# Minibinder variants against a bacterial cupin domain protein

A tryptophan on a strand of the target, a bacterial cupin domain protein, marks the site where this 89-residue minibinder is modelled to sit. Every structure and binding outcome here is a computational estimate, and none has been measured.

Target sequence: MKNLYTPPRPEPIDEFIEVLAGSGRTRVERIISRGQASPEGFWYDQDEHEFVAVLQGAARLRLQAPDEEVVLGPGDHLTIHAHRRHRVEWTSPDEPTIWLAVFYADASD

Starting binder sequence: NNKYALEVLEWLLRKLKNGVWEKDSFKKLAKQMKKQLKSAIKLLKKENNEETLEEAKEIVEEIKEVYKELFGEPFKELDEVIEIIEEMQ

Modelled complex:
Amino acid sequence: MKNLYTPPRPEPIDEFIEVLAGSGRTRVERIISRGQASPEGFWYDQDEHEFVAVLQGAARLRLQAPDEEVVLGPGDHLTIHAHRRHRVEWTSPDEPTIWLAVFYADASD
Amino acid sequence: NNKYALEVLEWLLRKLKNGVWEKDSFKKLAKQMKKQLKSAIKLLKKENNEETLEEAKEIVEEIKEVYKELFGEPFKELDEVIEIIEEMQ
């Protein structure tokens, strides 16, 4: 058994991504950030829907259509539907930000 | 292990496939990196011999530099991929 809060390494200095589970069109990831953010001019535009939660730390997302800024702390979550452009504007550099993300597709797709 | 190296490269490839860039020069670099990632993944999935492993390592070294130009910072997991390839040699 594994724990989502267990640090992956003694000193992770970059973003760490682990696929925890998946089958077919569904994938579960844990993402650990420490100050990383989307570079200027980069946006995610995904074929999958994404449910994302922050388990620890702090982050700020920007989404388009409509333009929206979302601040996330522990326990906060949202669902980003396919092709809604979004970017990570900020993650806390002072502590690890632990994300749990579930990527999935429409049943009728 | 080879499994982890492939997971890192495939994750980065998904990130690039799922991303769009506003600046045309960065779109070209992103397209270049996607091609390089596909090549490195293909080489690592083949039978492992020194020639293919050395070729894969050289491509990952190039990906490191393109990543820094696009994202403004190194992606340290690529260093681990290179170490894994070196251990396989």

The tryptophan is target W43, flanked by F42 and Y44. Binder N18, V20 and E22 form backbone hydrogen bonds with target D45, W43 and G41, respectively. All mutations are in the binder, and each mutant is built on and compared with the working design, the best so far.

## E22->Y + F75->H

Loop residue E22 pairs with the backbone of target G41 and both packs against and hydrogen-bonds to W43. F75, in another loop, grazes target D14 and E15. Computed binding goes down sharply, and the starting design stays. The mutant has no reliable pose, and the two effects cannot be separated.

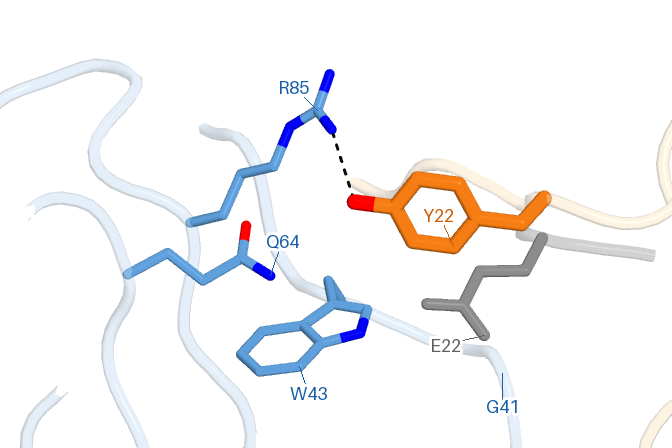
E22->Y with target G41, W43, Q64 and R85; the old side chain is gray, the new one orange and the target's residues blue. Throughout, dashed lines are the polar contacts of just the one model drawn; only those that persist from model to model count as bonds in the text.

## W11->Q + F75->Y

W11 in helix 1 rests on target I17, while F75 brushes target D14 and E15. The pair is predicted to strengthen binding and enters the working design. Q11 keeps the packing and hydrogen-bonds to the I17 backbone, and Y75 lies against D14. Binder E77 gains a backbone hydrogen bond to D14, while binder E80 loses its salt bridge to target R9. The new bonds may explain the gain, but neither mutation can be credited alone.

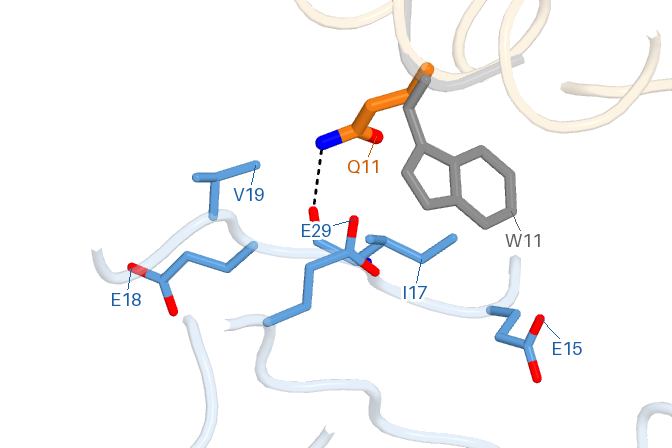
W11->Q with target E15, I17, E18, V19 and E29.

## Y75->M

Y75 leans on target D14. Methionine is predicted to be neutral, so tyrosine stays. M75 makes no lasting target contact, and the hydrogen bonds from binder Q11 and E77 disappear, suggesting that these contacts are dispensable.

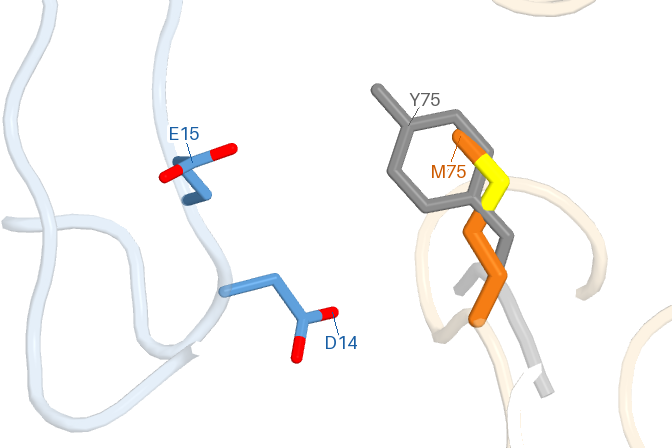
Y75->M with target D14 and E15.

## E22->R

This mutation reverses the charge of the residue lying against target G41 and W43. Predicted affinity decreases steeply, and E22 is retained. No dependable pose emerges. Arginine probably cannot replace glutamate as a hydrogen-bond acceptor for W43.

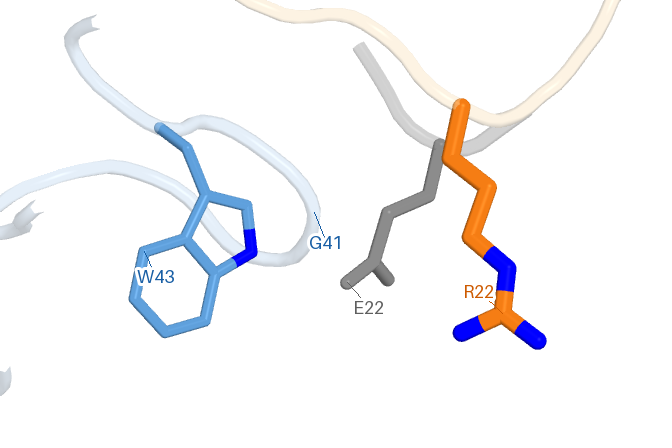
E22->R, laid onto the earlier design's pose, with target G41 and W43.

## G19->S

G19, in the binder's strand, makes only glancing contact with target F42 through D45. Computed binding goes up, and serine is carried forward. S19 packs against F42. A small side chain may fill spare room there, and serine also favors a strand more than flexible glycine does.

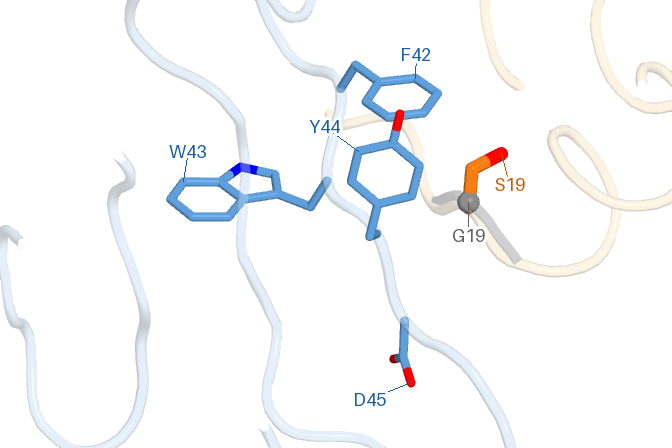
G19->S with target F42, W43, Y44 and D45.

## S19->P

S19 touches target F42 and sits between two backbone-paired binder residues. Proline is predicted to be strongly deleterious and is dropped. The binder cannot be placed with confidence, plausibly because proline's ring and missing amide hydrogen disrupt the strand.

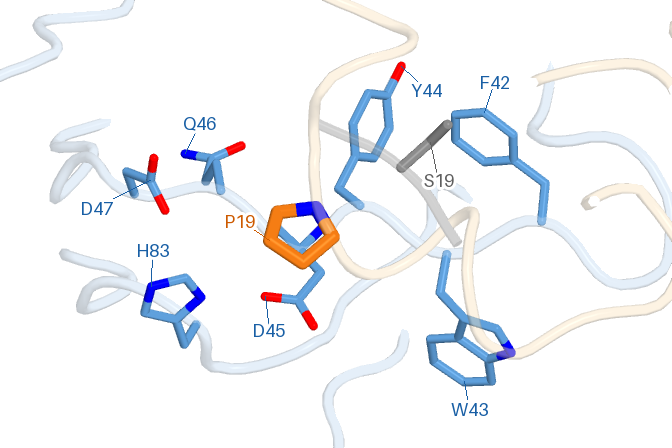
S19->P, laid onto the earlier design's pose, with target F42 through D47 and H83.

## N18->H

N18, at the end of helix 1, pairs with the backbone of target D45 and contacts Q46. The mutant is far inferior by the score, so N18 remains. H18 keeps both contacts and adds one with target D47, while binder E77 is no longer close to the like charge of target D14. These contacts do not explain the loss.

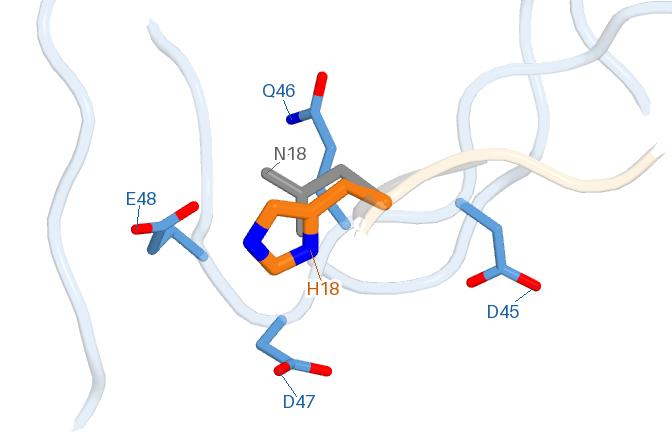
N18->H with target D45, Q46, D47 and E48.

## S19->L + F71->Y

S19 meets target F42, and F71 in helix 3 rests on both P39 and F42. Together the mutations are predicted to weaken binding greatly, and neither is kept. No trustworthy pose results. Leucine may crowd the paired strands, though the added tyrosine hydroxyl could also contribute.

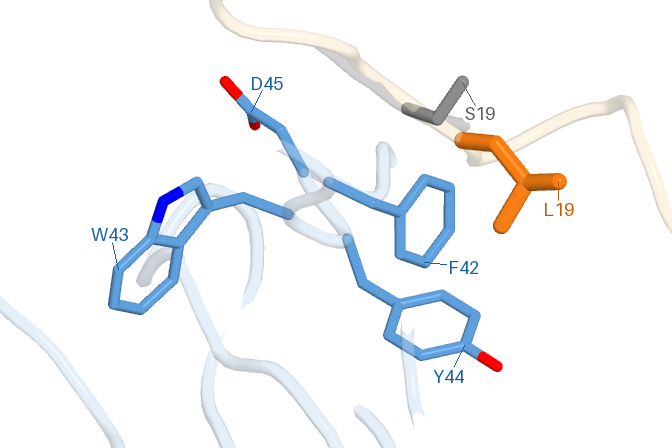
S19->L with target F42, W43, Y44 and D45.

## S19->F + V20->W

S19 lies on target F42, while its strand neighbor V20 pairs with target W43 and nestles among W43, D45 and R85. Computed binding goes far down, leaving the working design unchanged. The pose is uncertain. Two large rings may keep the backbones apart, but their individual effects are unknown.

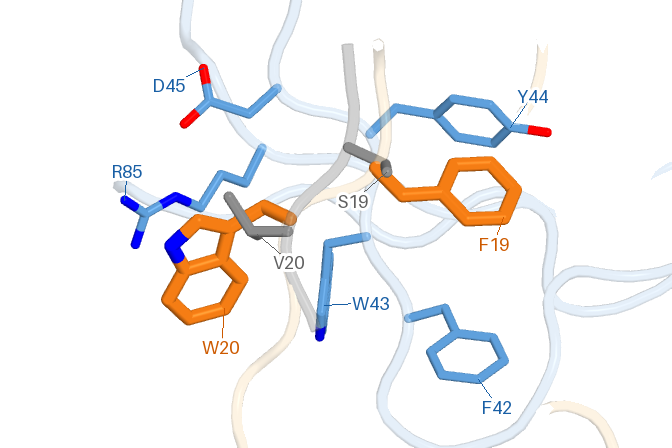
S19->F + V20->W with target F42 through D45 and R85.

## E22->L + L70->I

E22 bonds to target G41 and W43, and L70 in helix 3 just reaches target P39. Predicted affinity decreases markedly, and the pair is set aside. There is no convincing pose. Although L70->I may contribute, losing glutamate's polar contact with W43 would fit all three replacements of E22.

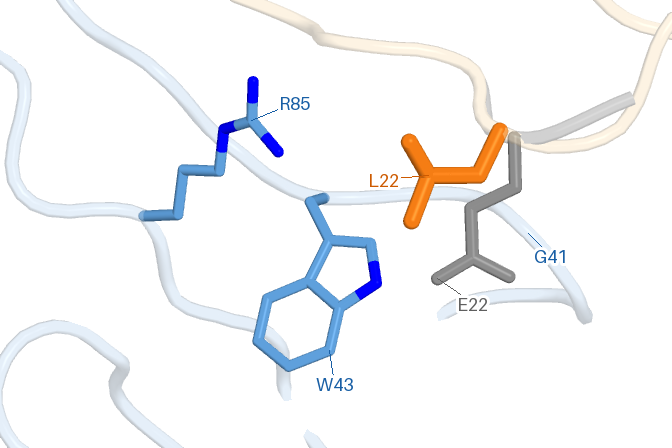
E22->L with target G41, W43 and R85.

## R14->Y

R14 in helix 1 lies against target R27, another positive residue. Computed binding is essentially unchanged, and R14 stays. Y14 keeps the packing and hydrogen-bonds to target R27 and E48. These bonds and the relief of repulsion may merely offset arginine's attraction to nearby acidic residues.

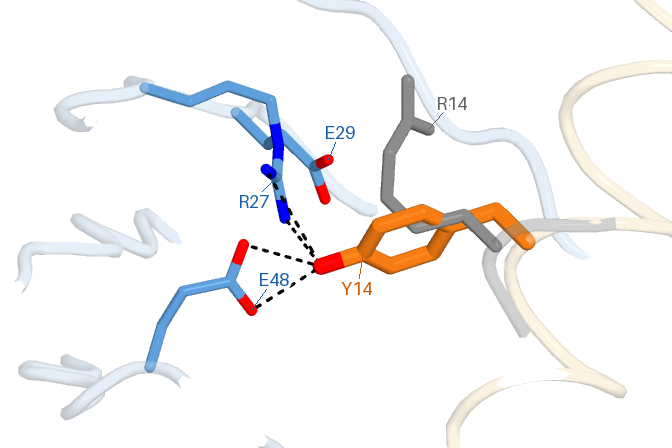
R14->Y with target R27, E29 and E48.

## F26->L + Y75->K

F26 in helix 2 has no consistent target contact, and Y75 rests on target D14. The combination is predicted to be beneficial and becomes the working design. L26 only skims target E40, and K75 only skims D14. Lysine may suit the acidic surface around D14, but such faint contacts do not reveal which mutation matters.

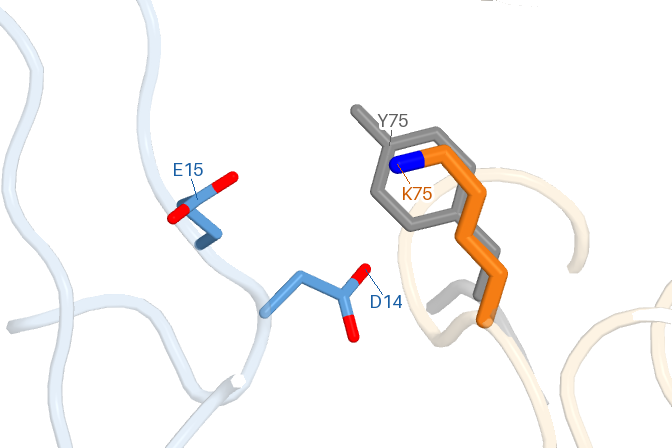
Y75->K with target D14 and E15.

## L26->Q

L26 sits at the rim of the interface, scarcely reaching target E40. Predicted affinity increases, and Q26 joins the working design. Its amide hydrogen-bonds to the E40 backbone, which leucine's side chain cannot do. This likely accounts for the gain, which comes even though binder R14 loses its salt bridge to target E29.

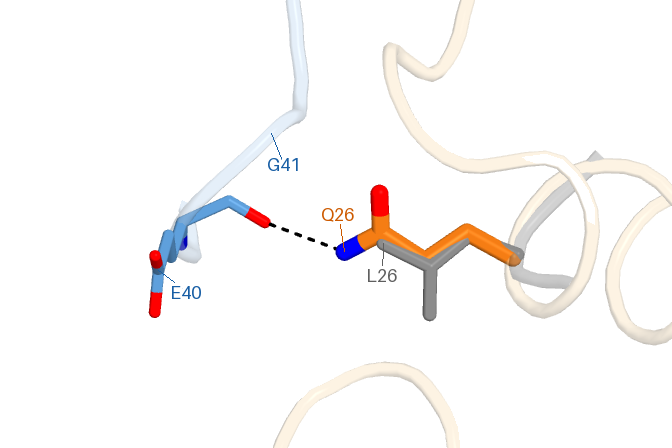
L26->Q with target E40 and G41.

## S19->T

Threonine adds a methyl group to the serine that touches target F42. The mutant is inferior by the score, so S19 is kept. T19 still contacts F42, and binder F71 picks up contact with that ring too. The branched side chain may be awkward in a narrow space.

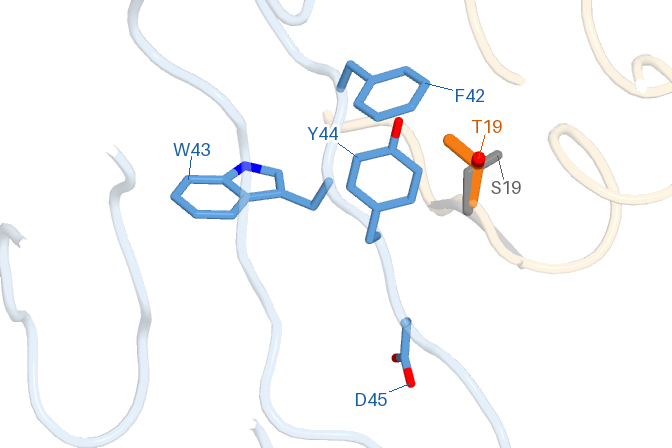
S19->T with target F42, W43, Y44 and D45.

## S19->N

Here the serine against target F42 becomes a longer polar residue. This is predicted to weaken binding severely and is not adopted. N19 still reaches F42, but binder V20 loses its packing against target W43. Extra bulk probably disturbs the adjoining strand contacts, in keeping with the other larger residues tried here.

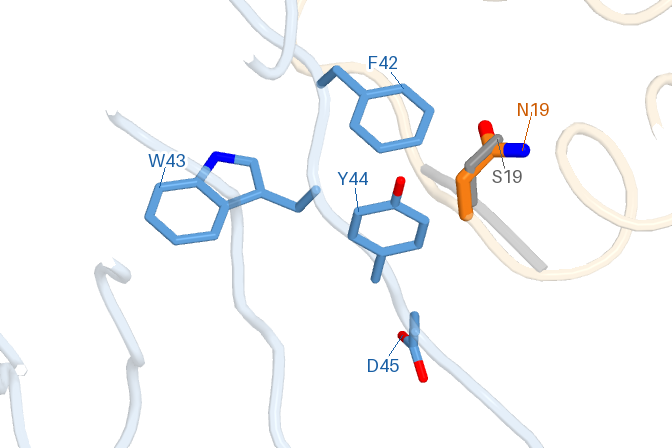
S19->N with target F42, W43, Y44 and D45.

## V20->I

V20 pairs with the backbone of target W43 and sits against W43, D45 and R85. Predicted affinity holds level, and valine stays. I20 makes the same contacts, so the extra carbon seems to fit without adding anything.

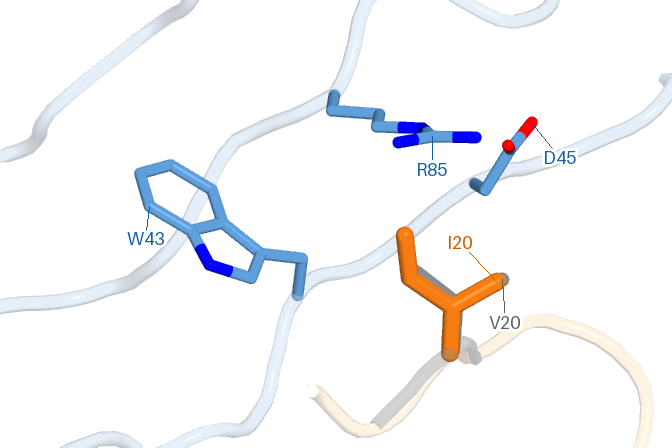
V20->I with target W43, D45 and R85.

## E77->K

E77 in helix 4 touches target D14 and makes a backbone hydrogen bond to it, despite their shared negative charge. The reversal is predicted to be neutral, and E77 is retained. K77 keeps both contacts, removes the repulsion and hydrogen-bonds to the backbone of target E15. Water may screen the charges enough to make the exchange unimportant.

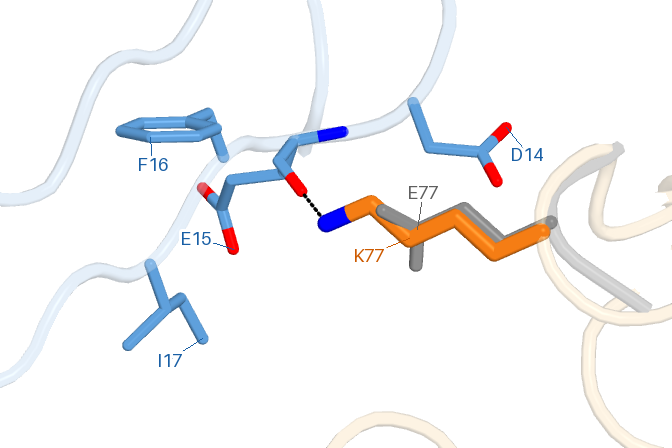
E77->K with target D14, E15, F16 and I17.

## W11->Q + G19->S + F26->Q + F75->K

The best design overall is the L26->Q mutant, which carries these four changes from the start. It is far superior to the starting design by the score, and its interface is predicted with confidence.

Final binder sequence: NNKYALEVLEQLLRKLKNSVWEKDSQKKLAKQMKKQLKSAIKLLKKENNEETLEEAKEIVEEIKEVYKELFGEPKKELDEVIEIIEEMQ

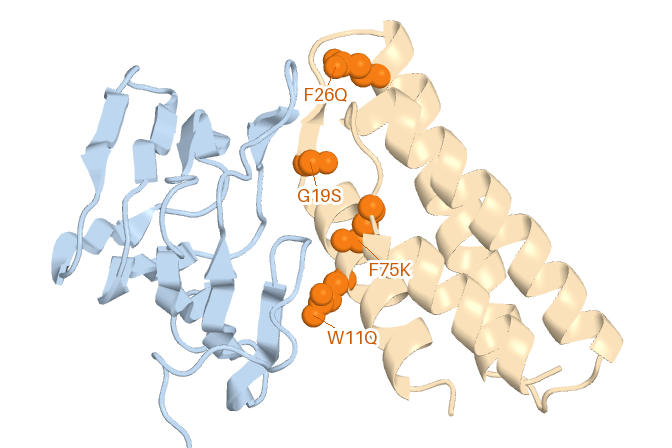
The final complex, with the target pale blue, the binder pale orange and side chains that differ from the start as orange spheres.

## What this target wants from a binder

The predictions favor backbone pairing of binder positions 18, 20 and 22 with target D45, W43 and G41. They prefer asparagine to histidine at 18, serine at 19, valine or isoleucine at 20, and glutamate at 22 beside target W43. Around this core, binder K15 lies against target F42 and Y44, W21 against P39 and F42, and F71 against P39, although none of these is varied alone.

At the rim, the predictions favor glutamine at binder position 26, reaching the backbone of target E40. Binder Q11 and K75 each arrive with another mutation, so their own worth is uncertain. Positions 14 and 77 tolerate the alternatives tried, and extra hydrogen bonds there bring no computed gain. The changes to avoid are replacing E22, placing histidine at 18, and putting proline or anything larger than serine at 19.